# Design review: a nanobody against a cyanobacterial DUF4253 protein

The starting nanobody covers a patch of loops on a DUF4253 domain-containing protein from Cyanophyceae. This surface presents tyrosine, tryptophan and proline rings, interspersed with glycines and acidic residues.

Target sequence: MIQNRQFEAEIIKLMADYGCYPLWWVSPDKVGDIDPESLPLIPETISRLEKWTEVYDATLNWQDPANSPELSPEAEAAFEKEGISLWKQLQTELAPNYQVVYFSESLGKVLSDPSEL

Starting nanobody: QVQLQESGGGLVQPGGSLRLSCAASGFTDDTLLMSWVRQAPGEGREWVSYIGYRGDFTYYADSVKGRFTIARDNVKNTLYLLMDSLKSDDTAVYYCARLLRRGGGSSNDGLEIVWGQGTQVTVSS

The two are predicted to dock like this:
Amino acid sequence: MIQNRQFEAEIIKLMADYGCYPLWWVSPDKVGDIDPESLPLIPETISRLEKWTEVYDATLNWQDPANSPELSPEAEAAFEKEGISLWKQLQTELAPNYQVVYFSESLGKVLSDPSEL
Amino acid sequence: QVQLQESGGGLVQPGGSLRLSCAASGFTDDTLLMSWVRQAPGEGREWVSYIGYRGDFTYYADSVKGRFTIARDNVKNTLYLLMDSLKSDDTAVYYCARLLRRGGGSSNDGLEIVWGQGTQVTVSS
């Protein structure tokens, strides 16, 4: 995605990672994860993001990472379904100041628009 | 590629303190779960602590809780382990490690661990 200065919105990526917030700056000027409390999100959405991150964190065996369990296909599908739902909610709540992209675990890539599904 | 180099190990008496450092270079990713891992002679590895990117996400093994503190400086790309109240059982080579999950779906066994070279800590009277 190429951001034009005249139509600039900050770009945020929804992507789970271990020990991190699931929201990330996508910009040459900003890096790192974003505390959801610093964004204009409703408390319900913040709680859903936290629970989504907890599901991801539970896939790591903290005592022996090399022997971490794999998720079942059903759990993977449920995680992706909630991720897509969160993505759409974030787009609604953060428009127009922010654009939200989503890292799809099942497709292994970042999506800019839900129509790409 | 990510490279990790530990320092700060040495010989210390029981009850003493040490501060380990891990200099990280080559970071281009936004995924930065970091850990300290130790291995005593003839033993398996023990994952003693983890820290997330912001540093407010921390985890400690029961064997070190209350005695060790993990910290990071994201400006300097440096990971620290502050070790207090050292015991002979803490004698080990200490490694820093970075854990990264890359690529596609969660069913992919794509967890990558980058290891440092290690620094020796010896606690002896």
């Amino acid at each position: 995605m190429i951001q034009n200065r005249q139509f600039e919105a900050e770009i945020i990526k929804l992507m789970a990672d271990y020990g991190c917030y699931p929201l990330w700056w996508v910009s040459p000027d900003k890096v790192g994860d974003i505390d959801p409390e610093s964004l204009p999100l409703i408390p319900e959405t913040i709680s859903r993001l936290e629970k989504w991150t907890e599901v991801y964190d539970a896939t790591l065996n903290w005592q022996d990472p090399a022997n971490s369990p794999e998720l079942s296909p059903e759990a993977e599908a449920a995680f992706e379904k909630e991720g897509i739902s969160l993505w759409k909610q974030l787009q609604t709540e953060l428009a127009p100041n922010y654009q939200v992209v989503y890292f799809s675990e099942s497709l292994g890539k970042v999506l800019s628009d839900p129509s790409e599904l | 590629q990510v490279q990790l180099q530990e320092s700060g190990g040495g010989l210390v008496q029981p009850g003493g303190s040490l501060r380990l450092s891990c200099a990280a270079s080559g970071f281009t990713d936004d995924t930065l779960l970091m850990s300290w891992v130790r291995q005593a002679p003839g033993e398996g590895r023990e994952w003693v602590s983890y820290i997330g990117y912001r540093g407010d996400f921390t985890y400690y093994a029961d064997s070190v809780k209350g005695r060790f503190t993990i910290a990071r400086d994201n400006v300097k790309n440096t990971l620290y382990l502050l070790m207090d109240s050292l015991k002979s059982d803490d004698t080990a080579v200490y490694y820093c490690a970075r854990l990264l999950r890359r690529g596609g779906g969660s069913s992919n066994d794509g967890l990558e661990i980058v290891w440092g070279q290690g620094t020796q800590v010896t606690v002896s009277s």

Numbering runs sequentially along each chain, without an antibody scheme. Binder Leu33, Tyr50, Phe57 and Tyr59 surround target Trp62, while binder Trp47, Leu99 and Leu111 meet target Pro65. CDR2 also reaches target Gly19, Tyr21, Gly32 and Asp33.

All structures and binding effects here are computed, not measured. Each design is made from and compared with the baseline, the best design so far, and every substitution is in the binder.

## 1. Gly52→Tyr

Gly52 in CDR2 grazes target Gly19. Tyrosine here is predicted to impair binding. No reliable pose emerges, so crowding by the large ring is only a possible explanation.

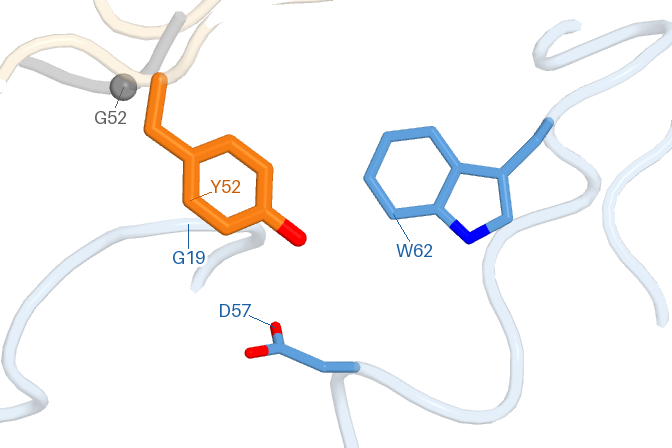
Gly52→Tyr, with the old residue in gray, the new in orange, and target Gly19, Asp57 and Trp62 in blue. Only one of the repeated predictions is pictured each time, with dashes for its possible hydrogen bonds; the text follows the consensus of the predictions, so the two can differ.

## 2. Tyr53→Trp and Phe57→Asn

In CDR2, Tyr53 rests on target Gly32, and Phe57 on target Gly19 and Trp62. With both replaced, the modelled interface deteriorates. The binder's placement becomes uncertain, and either added bulk at 53 or the lost ring at 57 could be responsible.

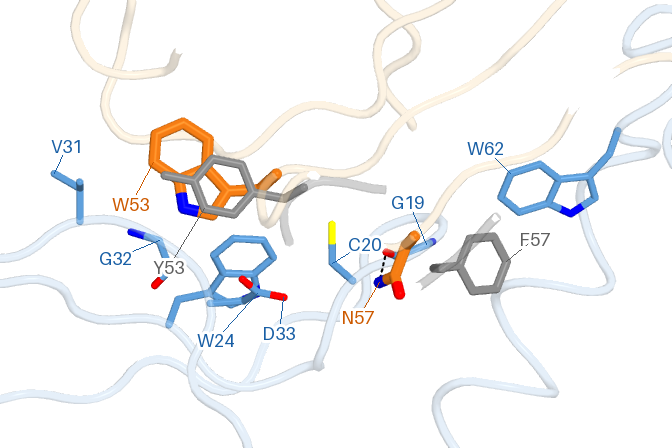
Tyr53→Trp and Phe57→Asn, with target Gly19, Trp24, Gly32 and Trp62.

## 3. Asp56→Leu

Asp56 in CDR2 lightly touches target Tyr21. Predicted binding stays about the same with leucine. It packs against that ring, and binder Arg54 gains a hydrogen bond to the target Asp33 backbone, but these contacts bring no evident benefit.

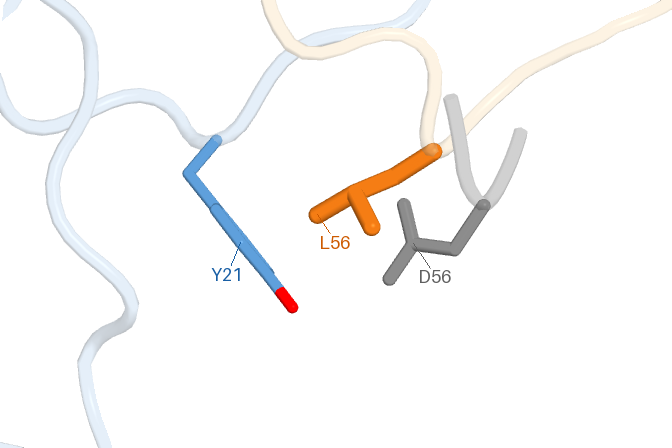
Asp56→Leu beside target Tyr21.

## 4. Tyr50→Arg and Leu111→Ile

Tyr50 in CDR2 lies against target Trp62 and hydrogen-bonds to its backbone, while Leu111 in CDR3 contacts target Pro65. This design is less likely to bind, by the model. It has no dependable pose. Arginine may fit the tryptophan less well than tyrosine does, though the two substitutions cannot be separated.

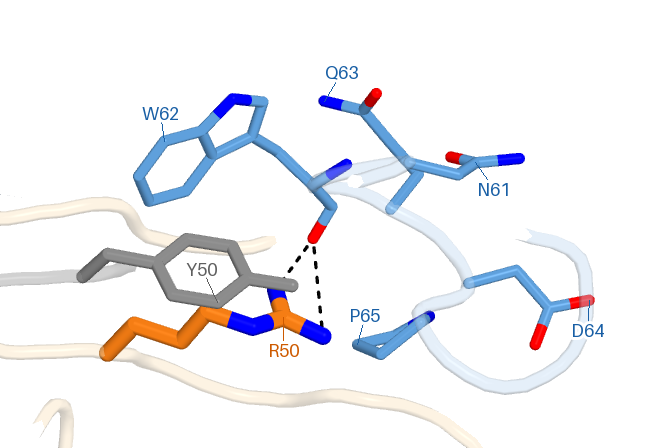
Tyr50→Arg, with the target loop from Asn61 to Pro65.

## 5. Leu99→Met and Ser106→His

In CDR3, Leu99 sits against target Pro65, and Ser106 has no stable contact. The pair leaves expected affinity essentially unchanged. Methionine preserves the nonpolar contact and histidine only brushes target Glu105, which probably explains the tie.

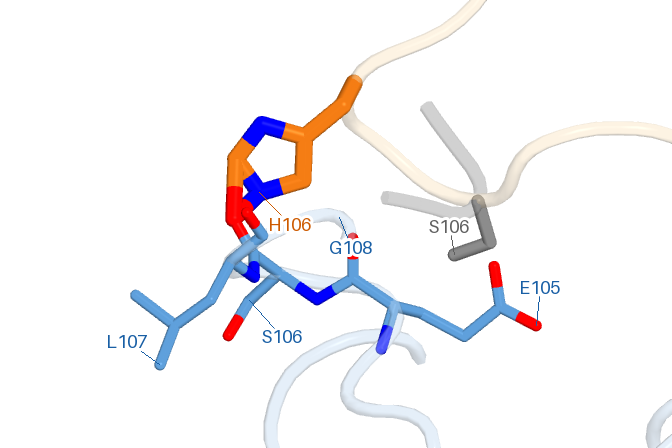
Ser106→His near target Glu105 to Gly108, with the old binder overlaid on the new pose.

## 6. Ser107→Lys

Ser107 in CDR3 makes no lasting contact with the target. The modelled interface holds steady with lysine. The new side chain also finds no partner, so its charge presumably faces solvent.

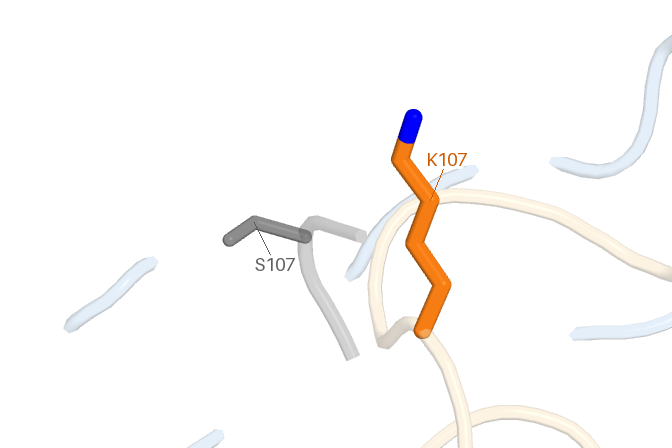
Ser107→Lys, with the old binder overlaid on the new pose and no target residue close enough to draw.

## 7. Phe57→Tyr

Phe57 in CDR2 touches target Gly19 and Trp62. Adding a hydroxyl makes little difference to predicted binding. Tyrosine keeps only the Gly19 contact, suggesting some latitude in how this ring sits. The starting nanobody is still the baseline.

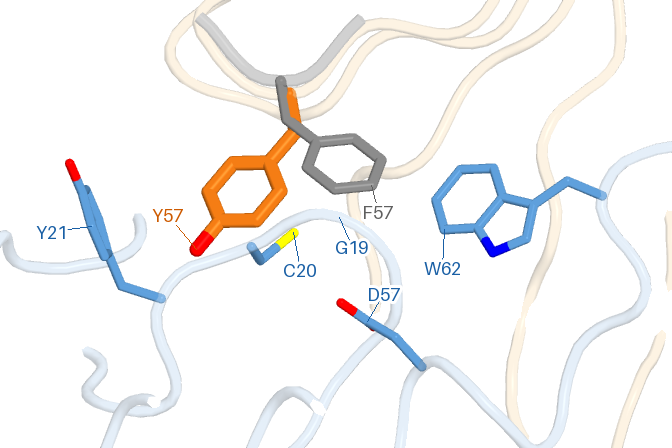
Phe57→Tyr, with target Gly19, Tyr21 and Trp62.

## 8. Gly105→Leu

Gly105 in CDR3 shares a backbone-to-backbone hydrogen bond with target Glu105. With leucine the modelled interface improves greatly, and this design becomes the baseline.

Leu105 nestles among target Tyr56, Leu71, Glu76 and Phe79, and its backbone hydrogen-bonds to Glu76 and the Leu71 backbone. New hydrogen bonds also join binder Arg101 to the target Thr59 backbone, and the binder Asn108 backbone to target Glu70. Burying leucine in this largely hydrophobic pocket probably anchors the loop, which glycine has no side chain to do.

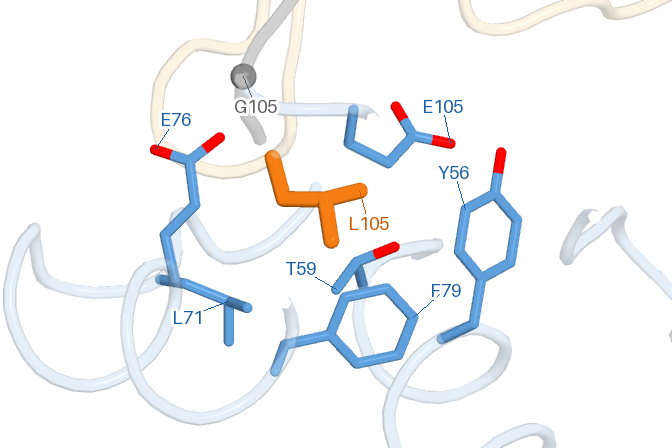
Gly105→Leu among target Tyr56, Leu71, Glu76 and Phe79, with the old binder overlaid on the new pose.

## 9. Arg54→His and Tyr59→Ile

In CDR2, Arg54 lies against target Tyr21 and Asp33, while Tyr59 contacts target Trp62 and hydrogen-bonds to target Gln63. Together the substitutions are expected to enhance affinity, and both are carried forward.

His54 keeps both contacts and adds a hydrogen bond to Asp33. Ile59 stays on Trp62 without the Gln63 bond, and binder Leu111 gains contact with target Leu60. The compact histidine may be well placed to pair with aspartate, but either substitution could account for the gain.

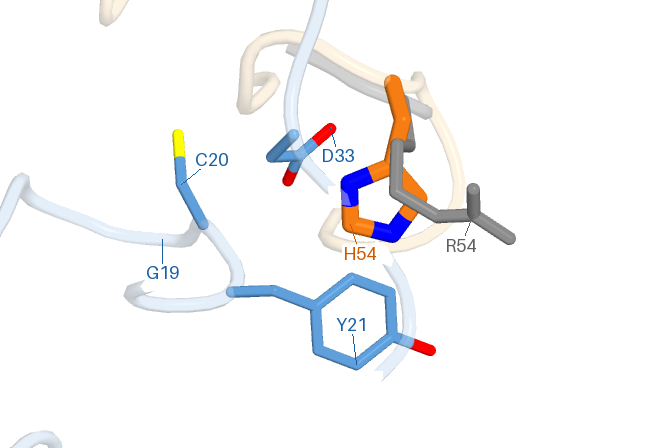
Arg54→His, with target Tyr21 and Asp33.

## 10. Ser106→Pro

Ser106 in CDR3 now hydrogen-bonds to target Glu76. Proline is predicted to impair binding and is not kept.

It contacts target Tyr18 and Thr59 instead. Binder Arg101 switches a hydrogen bond from target Tyr18 to Tyr56, and binder Ser107 meets target Glu70. Binder Tyr53 and Leu99 lose target Trp24 and Leu60, respectively. Proline removes the hydroxyl and restricts the backbone, which likely reshapes the loop.

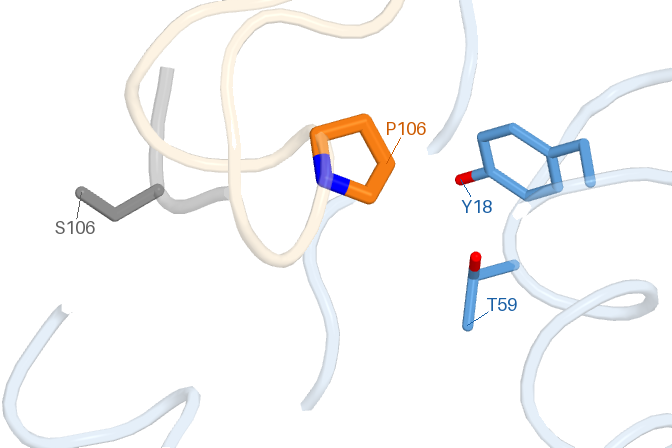
Ser106→Pro near target Tyr18 and Thr59, with the old binder overlaid on the new pose.

## 11. His54→Phe and Leu105→Asn

Binder His54 contacts target Tyr21 and hydrogen-bonds to Asp33, while binder Leu105 fills the hydrophobic pocket. The modelled interface deteriorates sharply.

Phe54 retains the packing but cannot form the bond, and Asn105 has no stable contact. Binder Ser106 and Asn108 also lose hydrogen bonds to target Glu76 and Ser68. Polar asparagine probably suits the pocket poorly, although both substitutions may contribute.

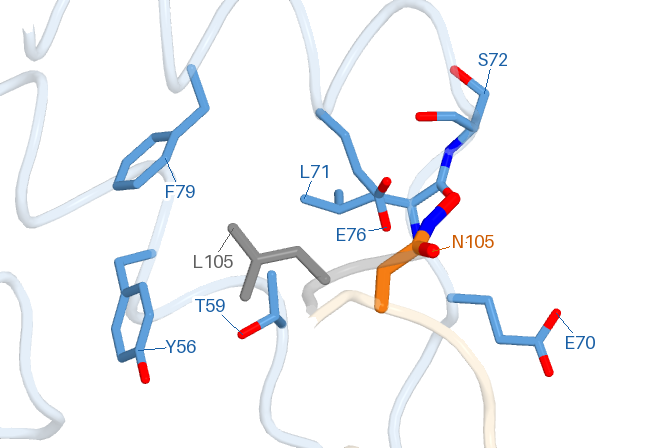
Leu105→Asn, with target Tyr56, Leu71, Glu76 and Phe79.

## 12. Tyr53→Lys and Leu105→Ile

Binder Tyr53 covers target Trp24, Gly32 and Asp33, and binder Leu105 occupies the pocket. Expected affinity falls with this pair.

Lys53 gives up the ring's contacts and makes a backbone hydrogen bond with target Gly19. Ile105 still touches target Tyr56, Leu71 and Phe79 but loses both backbone hydrogen bonds. The cost could come from the missing ring, isoleucine's branching near the backbone, or both.

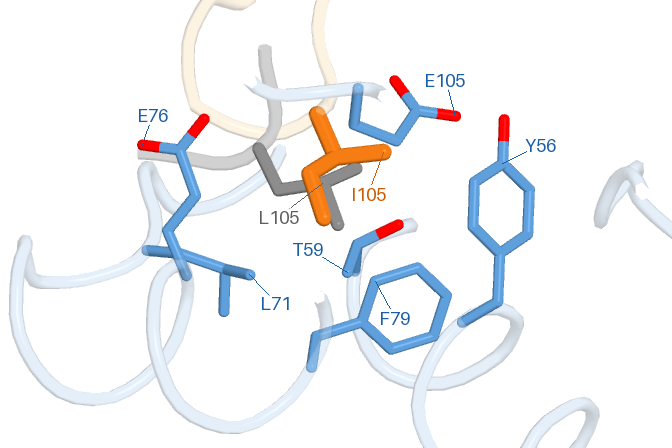
Leu105→Ile, with target Tyr56, Leu71, Glu76 and Phe79.

## 13. Asn108→Arg

Asn108 in CDR3 touches target Ser68 and Glu70 and hydrogen-bonds to each. By the model, the arginine design is about as likely to bind, so the baseline stands. Both bonds persist, perhaps because one uses the binder's backbone and the other needs only a donor, which either side chain supplies.

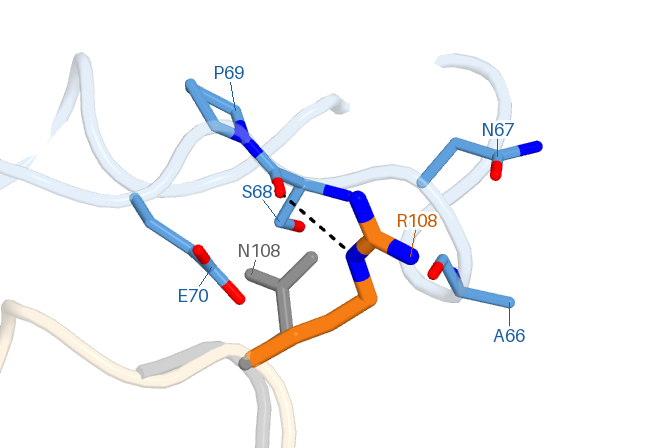
Asn108→Arg, with the target loop from Ala66 to Glu70.

## 14. Leu105→Gly

Binder Leu105 sits among target Tyr56, Leu71, Glu76 and Phe79. Returning it to glycine is expected to reduce affinity. Glycine merely skims target Glu105, and binder Arg101 and Ser106 lose hydrogen bonds to target Thr59 and Glu76. This supports the idea that leucine holds its neighbours in place.

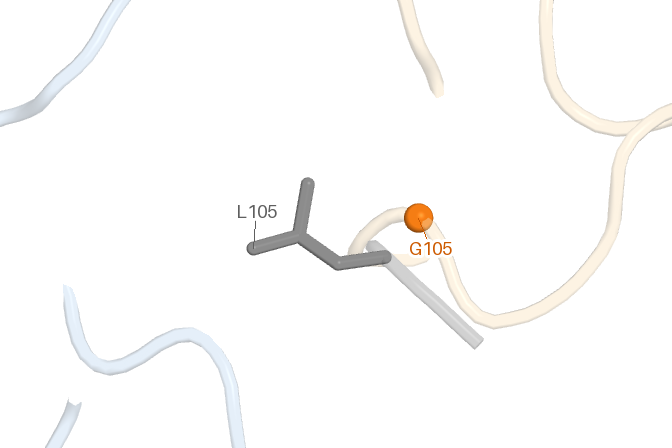
Leu105→Gly, with the old binder overlaid on the new pose and no target residue close enough to draw.

## 15. His54→Ile

His54 in CDR2 rests on target Tyr21 and Asp33, hydrogen-bonding to the latter. Isoleucine makes the design less likely to bind, by the model.

Both packing contacts remain, but the bond disappears. Binder Asn108 also shifts a hydrogen bond from the backbone of target Ser68 to that of Ala66. A nonpolar side chain probably serves the aspartate less well than histidine does.

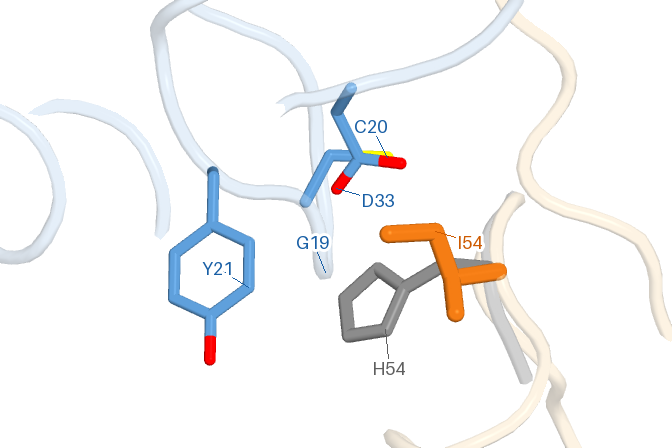
His54→Ile, with target Tyr21 and Asp33.

## 16. Leu32→His

Leu32 in CDR1 makes only glancing contact with target Asp17. Histidine is predicted to improve binding substantially and enters the baseline.

His32 hydrogen-bonds to Asp17 and packs against both it and target Trp24. The imidazole appears to suit this mixed site, offering a donor to the acid and a flat ring to the tryptophan.

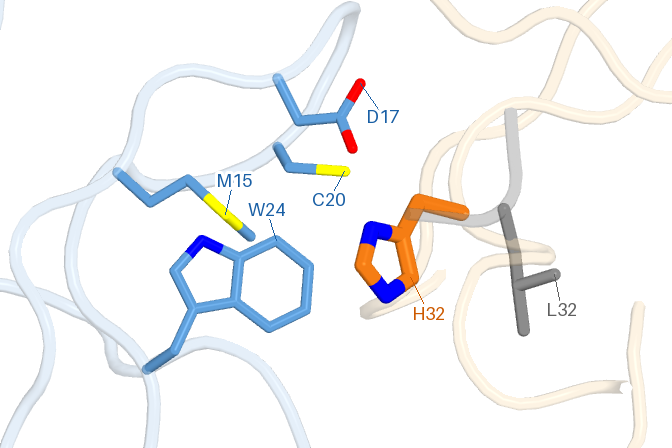
Leu32→His, with target Met15, Asp17, Cys20 and Trp24.

## 17. Ile113→Val

Ile113 in CDR3 just reaches target Pro65. Shortening it has no clear effect on predicted binding, and isoleucine stays. Valine makes no consistent contact, suggesting that this position contributes little.

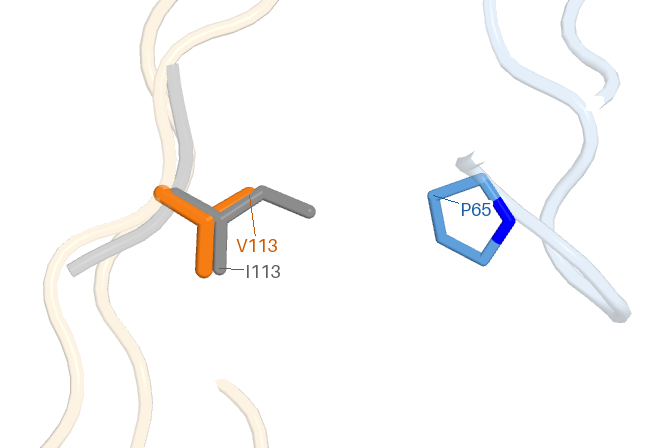
Ile113→Val near target Pro65.

## What the predictions favor

Design 16 is the best overall and is predicted to bind far better than the start. It carries Leu32→His, Arg54→His, Tyr59→Ile and Gly105→Leu.

Final nanobody: QVQLQESGGGLVQPGGSLRLSCAASGFTDDTHLMSWVRQAPGEGREWVSYIGYHGDFTIYADSVKGRFTIARDNVKNTLYLLMDSLKSDDTAVYYCARLLRRGGLSSNDGLEIVWGQGTQVTVSS

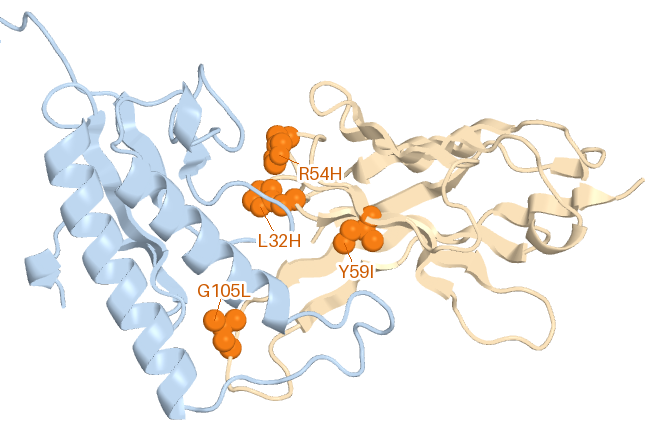
The final complex, with the target pale blue, the binder pale orange and the side chains that differ from the start as orange spheres.

The predictions most clearly favor leucine at binder position 105, in the pocket of target Tyr56, Leu71, Glu76 and Phe79, and histidine at binder position 32, against target Asp17 and Trp24. They also favor hydrogen-bonding partners for other target acids: binder His54 for Asp33 and binder Ser106 for Glu76.

Target Trp62 and Pro65 stay covered by aromatic and aliphatic binder residues: Leu33, Trp47, Tyr50, Phe57, Ile59, Leu99 and Leu111. Binder Tyr53 adds a ring against target Trp24. The substitutions tried at binder positions 56, 107, 108 and 113 make little predicted difference.

In the binder, the predictions disfavor tyrosine at 52, isoleucine at 54, glycine at 105 and proline at 106. Evidence from paired substitutions argues more tentatively against asparagine or isoleucine at 105, and against giving up the aromatic rings at 50, 53 and 57.